Editing a nanobody against a Parasphingopyxis GFA family protein

The target was a GFA family protein from Parasphingopyxis.

Target sequence: MSGPIKAAWICHCSQCRRANGSAFNIAVPVDGDRIDWIARNHVTEYESSPGKYRGFCGRCGSPLWSRRDVRPDHYRLKGGLFDALTPERTEHIFWADRLPWVEAMNDLSKHDAFPPDWRG

Starting nanobody: EVQLQASGGGLVQPGGSLRLSCAASGITDRIFEMSWYRQAPGKQREVVATIIFPDYTEYQDSVEGRFTISRDMAKNTVYLQMNSLKPEDTAVYFCNAELGEDSDEGYWGQGTQVTVSS

The two are predicted to dock like this:
Amino acid sequence: MSGPIKAAWICHCSQCRRANGSAFNIAVPVDGDRIDWIARNHVTEYESSPGKYRGFCGRCGSPLWSRRDVRPDHYRLKGGLFDALTPERTEHIFWADRLPWVEAMNDLSKHDAFPPDWRG
Amino acid sequence: EVQLQASGGGLVQPGGSLRLSCAASGITDRIFEMSWYRQAPGKQREVVATIIFPDYTEYQDSVEGRFTISRDMAKNTVYLQMNSLKPEDTAVYFCNAELGEDSDEGYWGQGTQVTVSS
């Protein structure tokens, strides 16, 4: 990935939650020529609906992106792929659909690793 | 379901202007983005301009500076103002709406013909 990231969208809609198995999706739109394809040797795609494709790692199952065939070379990367993500514009979208506890998440107990009584 | 009605095409001389409209009806409060695409005879459909609600816009390099996509929230309508038109802009123009950022629900309007010739 090269160049500045212009936007990231934090989407709370139910389709995004189901597609990502998470409380929300973080989508990072990029042009494909900014992606380092050498690191993607095990990428697999499938057509999730007519003209829409989702990429994932064929070795570990990690979701990587979505794209549409009518917009070649335009990808929406999953925000979790970035160790540091500082987009110029970041907003929550479909906020009304959020899971109720998302607002309270920052008030929960935090541990640098497992909690003290973690037994597995 | 979303229904899209595109209009505003026509015949215009080089250097002229047109304004395309795409009116959306149905479940429009779920629309994440709307785009204008075009398809010239013998060519693949290509994206021309995109607006991600409320106001984030992207343009194809060949039209940037000449075309402007905009939105009227009250009318659920997206516009493409096309200025300084060239013969290369001749195509059928289609509007598209995508629901949710990462969903499988997209909708297309009927095409509207834009012809730029002297």

All structures and binding outcomes here were computational predictions, and none was measured.

Step 1 made E101I, D102E and S103Q in the nanobody's CDR3 (numbering is sequential along each chain, not an antibody scheme). The starting design had no reliable docking position, so the old residues had no assignable contacts. The prediction was a roughly neutral change. The variant could not be placed either, and the start remained the current lead.

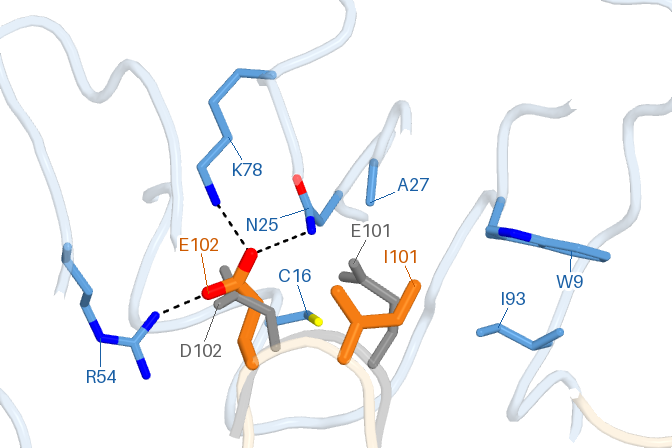
D102E and E101I with target Asn25, Arg54 and Lys78; in close-ups, old side chains are gray, new ones orange and target residues blue. Here and below, any dashes link polar atoms that lie close in one sampled model; only those that persist from model to model count as bonds in the text.

Step 2 tried E33R, reversing the charge of a CDR1 glutamate with no known partner. Predicted affinity was about the same. The pose stayed uncertain, and the edit was set aside.

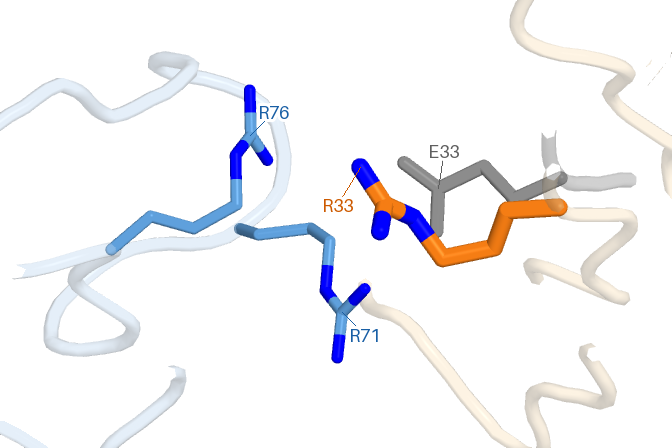
E33R with target Arg71 and Arg76.

Step 3 combined R30V in CDR1 with E98Y and D104N in CDR3, replacing charged residues whose contacts were unknown. The modelled interaction weakened. Without a trustworthy pose, I could not say which edit was responsible.

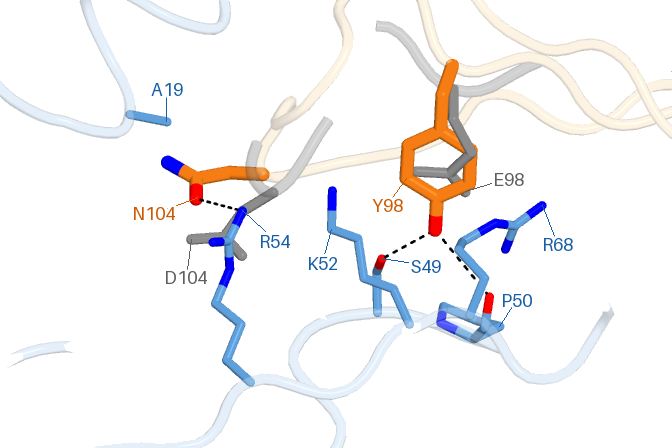
D104N and E98Y with target Lys52, Arg54 and Arg68, the old binder laid onto the new pose.

Step 4 was E101D, shortening a CDR3 acid that had no established partner. This was probably neutral for predicted binding. The complex remained unresolved, so the tie said little about side-chain length.

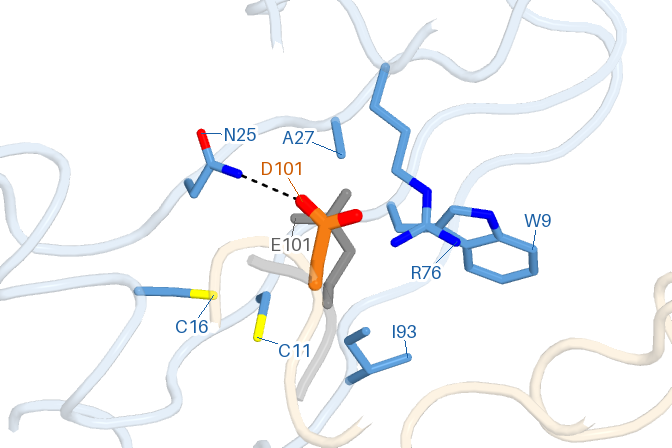
E101D with target Asn25, Ala27 and Arg76.

Step 5 paired F32E in CDR1 with N96G in CDR3, again with no dependable contacts to go on. Expected affinity worsened. No clear pose emerged to explain why, and the start was still the current lead.

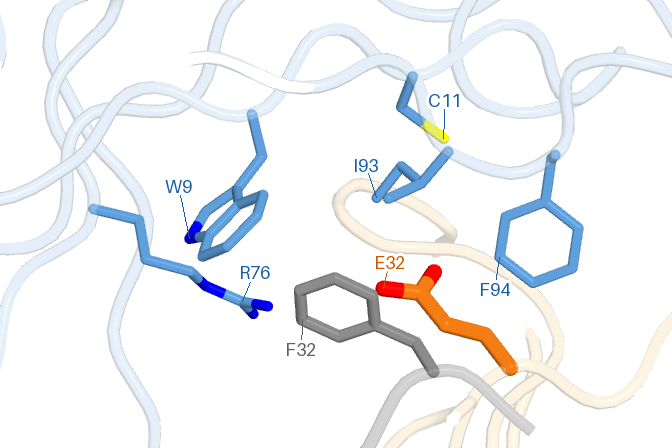
F32E with target Trp9, Ile93 and Phe94.

Step 6 made G106D, putting an acid in place of a CDR3 glycine with no assigned contacts. The modelled interaction strengthened, and a credible pose appeared. Binder Asp106 lay against target Arg68 and formed a salt bridge with it. That pairing, perhaps helped by a less flexible backbone, may have settled the loop. This variant became the current lead.

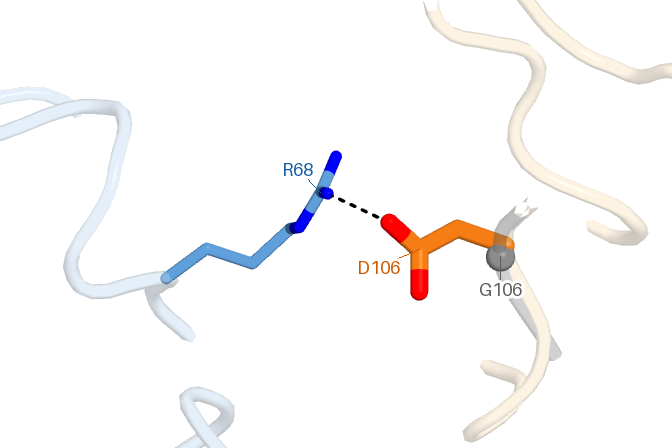
G106D with target Arg68.

Step 7 tried D55K and G100V. Binder Asp55 in CDR2 had a salt bridge to target Arg89, while Gly100 in CDR3 only brushed target Cys13, Gln15 and Phe94. The result was predicted to be a worse binder, and the pose became uncertain again. A lysine facing arginine was a plausible cause, though the branched valine could also have disturbed CDR3.

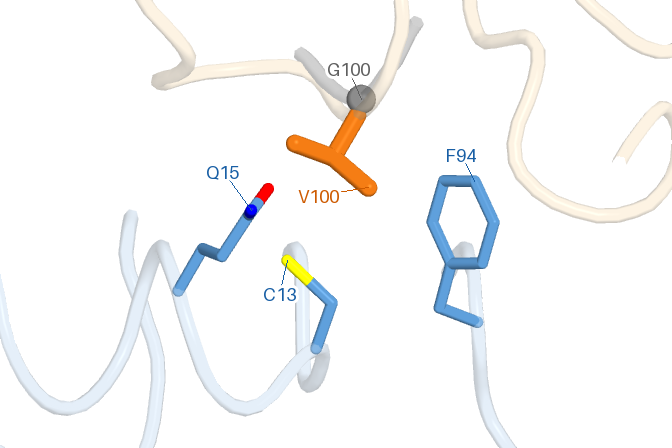
G100V with target Cys13, Gln15 and Phe94.

Step 8 was Y56L. This CDR2 tyrosine rested against target Ala7, Trp9 and Arg89. Predicted affinity fell sharply, and the nanobody could no longer be placed reliably. Leucine is hydrophobic, but it probably could not replace the broad, flat face that a ring offers to tryptophan and arginine.

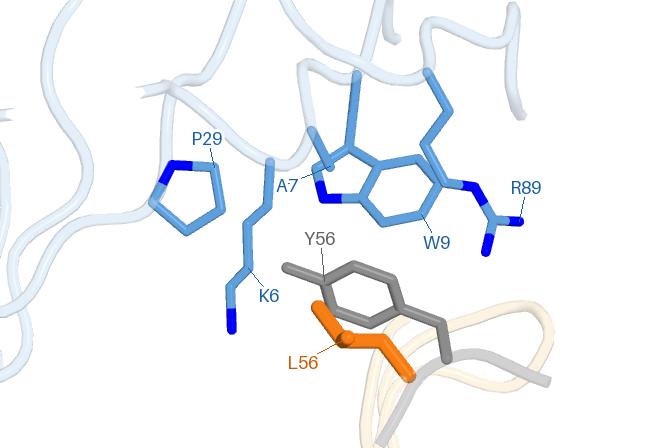
Y56L with target Ala7, Trp9 and Arg89.

Step 9 made E98T, E101D and S103G in CDR3. Binder Glu98 formed salt bridges with target Lys52, Arg68 and Arg76. Glu101 sat against target Cys11 and Ala27, hydrogen-bonded to Asn25, and held Arg76 through a salt bridge and a backbone hydrogen bond. Ser103 touched target Gln15 and made a backbone hydrogen bond with Lys52. The modelled interaction weakened, and the pose lost its definition. Lost charge, shorter reach or extra flexibility could each have contributed.

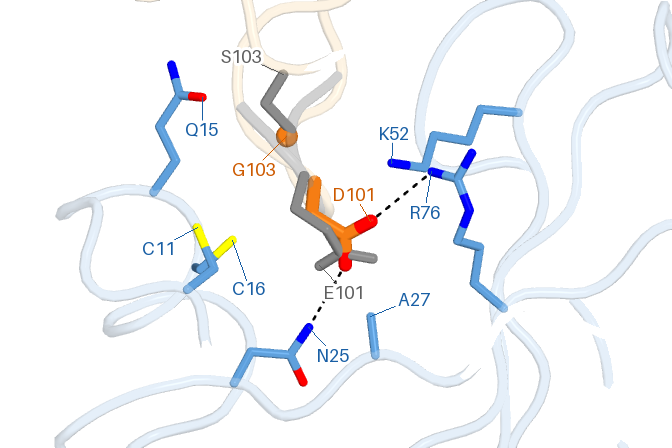
E101D and S103G with target Gln15, Asn25, Lys52 and Arg76.

Step 10 tried G100D, at the glycine that grazed target Cys13, Gln15 and Phe94. The prediction was a neutral change. The aspartate settled against Cys13 and Gln15, but binder Glu105 lost its hydrogen bond to Gln15, so the effects may have cancelled. The current lead stayed.

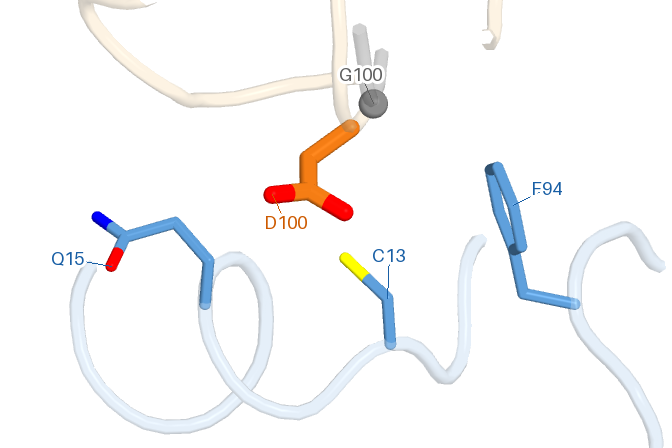
G100D with target Cys13, Gln15 and Phe94.

Step 11 combined R30H, T50W and L99I, one in each CDR. Binder Arg30 hydrogen-bonded to target Gln15, Thr50 hydrogen-bonded to target Arg71, and Leu99 lightly touched Gln15. Predicted affinity improved, and all three edits entered the current lead.

His30 lay against target Phe94 and Asp97, hydrogen-bonding to the latter, while Trp50 covered target Arg71 and His74. Ile99 still only skimmed Gln15. Elsewhere, binder Tyr37 and Ser103 gained hydrogen bonds to Arg71 and Gln15 respectively, and binder Glu58 switched its salt bridge from Arg71 to target Lys6. The new rings plausibly improved surface fit, but no single edit could be credited.

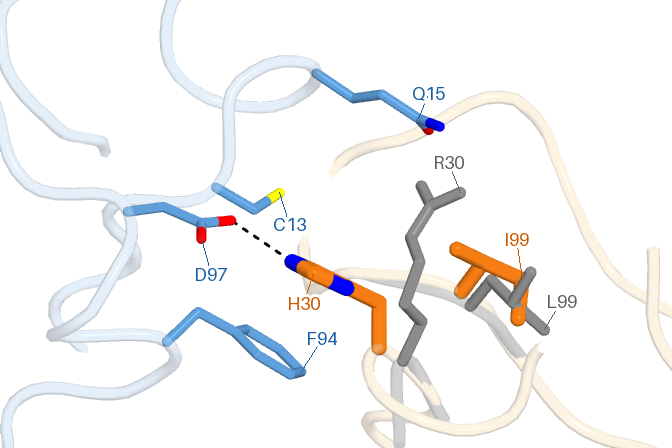
R30H and L99I with target Gln15, Phe94 and Asp97.

Step 12 was N96H, at a CDR3 asparagine with no persistent target contact. The modelled interaction was essentially preserved. The histidine reached target Arg68, but that contact apparently added little, and the edit was not kept.

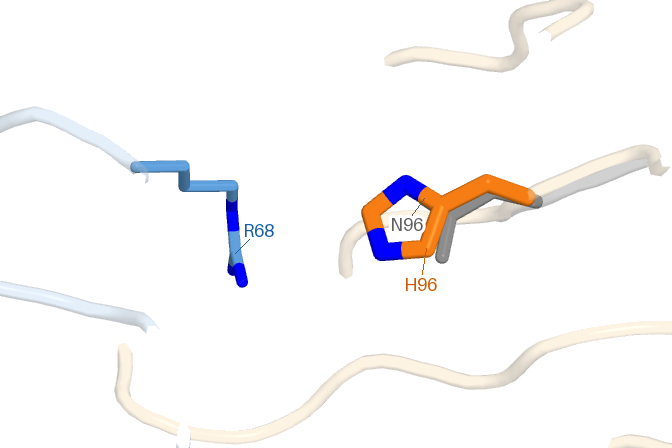
N96H with target Arg68.

Step 13 made D29K in CDR1, where the aspartate only just reached target Phe94. The prediction was a much worse binder. The lysine found no lasting partner. Binder Glu98 gained a salt bridge to target Lys52, but binder Asp102 lost its own, Phe53 came off target Trp9, and Ser103 lost its hydrogen bond to Gln15. Reversing a charge near this basic surface may have shifted the whole fit, even from a peripheral position.

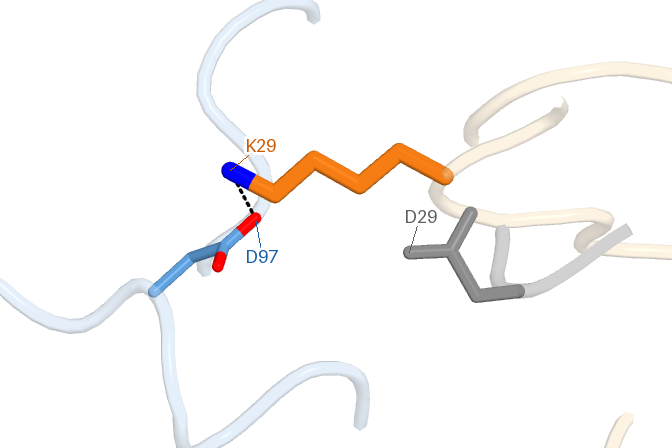
D29K with target Asp97.

Step 14 paired F53G with N96H. Binder Phe53 in CDR2 leaned on target Trp9, while Asn96 had no regular partner. Expected affinity improved, and this became the current lead. Gly53 made no sustained contact, and His96 again met target Arg68. Since N96H alone had been neutral, the gain seemed to need F53G, alone or in combination. The contacts did not explain it, though glycine might have relieved strain in the loop.

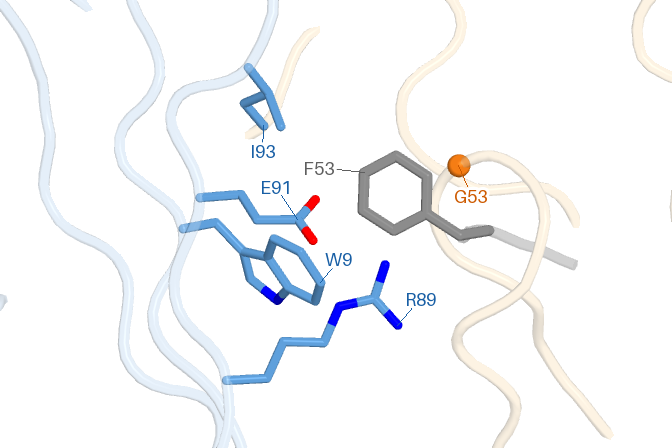
F53G with target Trp9, Arg89 and Ile93.

Step 15 tried S35H, Y56V and E58D. Binder Ser35 grazed target Arg71, Tyr56 lay on target Ala7, Trp9 and Arg89, and Glu58 formed a salt bridge with target Lys6. The modelled interaction weakened greatly.

His35 still only grazed Arg71, Val56 lost its hold, and Asp58 merely brushed target His74. Binder Tyr37 left Arg71, and Asp55 lost its bridge to Arg89. New contacts from binder His30 to target Cys13 and Gln15, and from Glu98 to Arg71, did not compensate. Given Y56L, the missing ring was a likely contributor.

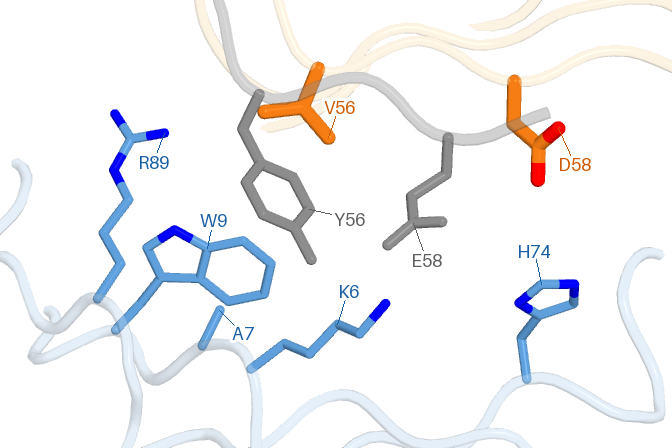
Y56V and E58D with target Lys6, Trp9, His74 and Arg89.

Step 16 made Y56F and I99H. Binder Tyr56 covered target Ala7, Trp9 and Arg89, and Ile99 lightly touched target Gln15. This was probably neutral for predicted binding, and the current lead stayed. Phe56 kept the same neighbours, suggesting that the ring mattered more than the hydroxyl. His99 hydrogen-bonded to Gln15, while binder Tyr37 lost its packing against target Arg71.

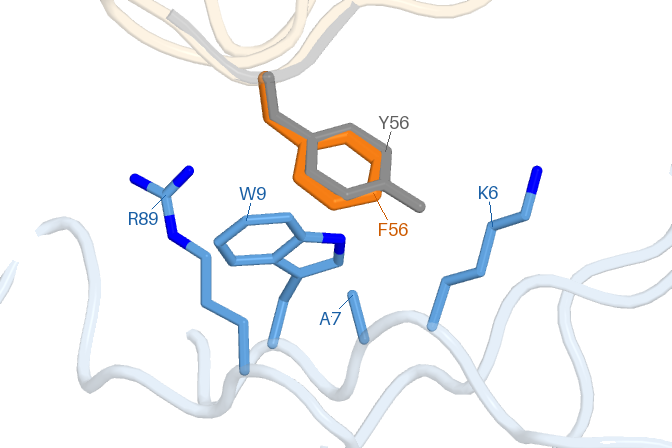
Y56F with target Ala7, Trp9 and Arg89.

Step 17 restored two starting residues with H30R and W50T. Binder His30 contacted target Phe94 and hydrogen-bonded to Asp97, while Trp50 lay over target Arg71 and His74. Predicted affinity worsened. Arg30 kept Phe94 and formed a salt bridge with Asp97, but Thr50 scarcely reached Arg71. Binder Tyr37 lost its hydrogen bond to Arg71, and Glu58 swung back from target Lys6 to Arg71. At least one of the two rings evidently helped, and the contacts hinted at the tryptophan without isolating it.

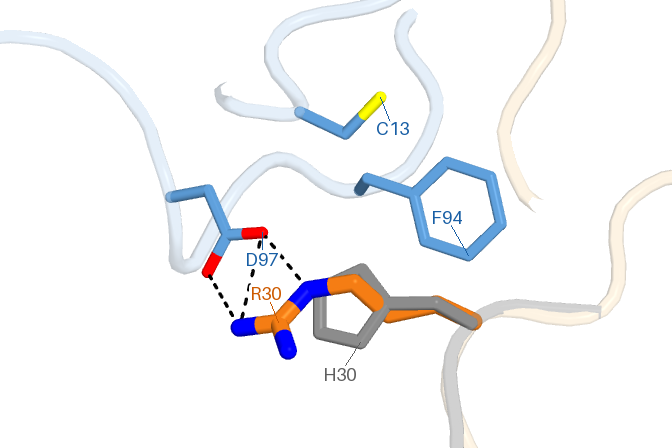
H30R with target Phe94 and Asp97.

The best design came from step 14 and carried R30H, T50W, F53G, N96H, L99I and G106D. It was predicted to bind far better than the start, with a moderately confident interface.

Final nanobody: EVQLQASGGGLVQPGGSLRLSCAASGITDHIFEMSWYRQAPGKQREVVAWIIGPDYTEYQDSVEGRFTISRDMAKNTVYLQMNSLKPEDTAVYFCHAEIGEDSDEDYWGQGTQVTVSS

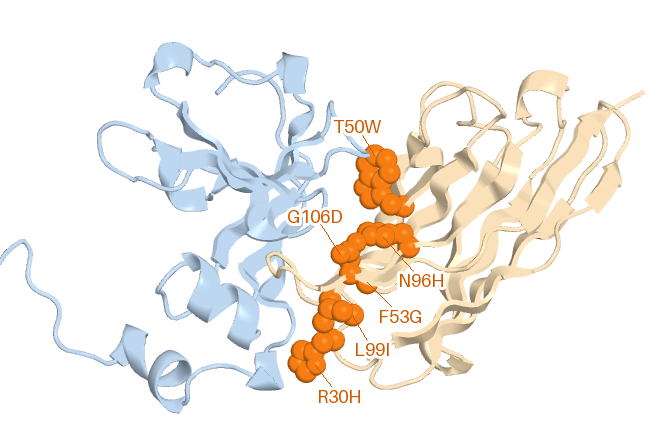
The final complex, with the target pale blue, the binder pale orange and side chains that differ from the start as orange spheres.

Overall, the predictions favored acids facing this target's basic residues. Binder Asp106 against target Arg68 was the clearest single gain. In the final model, binder Glu98 paired with target Arg68 and Arg76, Glu101 with Arg76, Asp102 with Lys52, Arg54 and Lys78, and Asp104 with Arg54. Outside CDR3, binder Glu33 paired with target Arg71 and Arg76, Asp55 with Arg89, and Glu58 with Lys6. Most of these were not tested individually in a settled pose.

They also favored rings on the neighbouring surface: tyrosine or phenylalanine at binder position 56 against target Trp9 and Arg89 and, as a pair, Trp50 over target Arg71 and His74 with His30 beside Phe94 and Asp97. Binder Phe32 and Ile52 also covered target Trp9, and framework Tyr37 supported Arg71. Position 53 did well as glycine alongside His96, so a ring was not needed everywhere.

The changes to avoid, by these predictions, were an aliphatic side chain at 56, lysine at 29 and, less certainly, lysine at 55 or trimming the CDR3 acids. An extra contact at 96, 99 or 100 was not enough to improve predicted binding.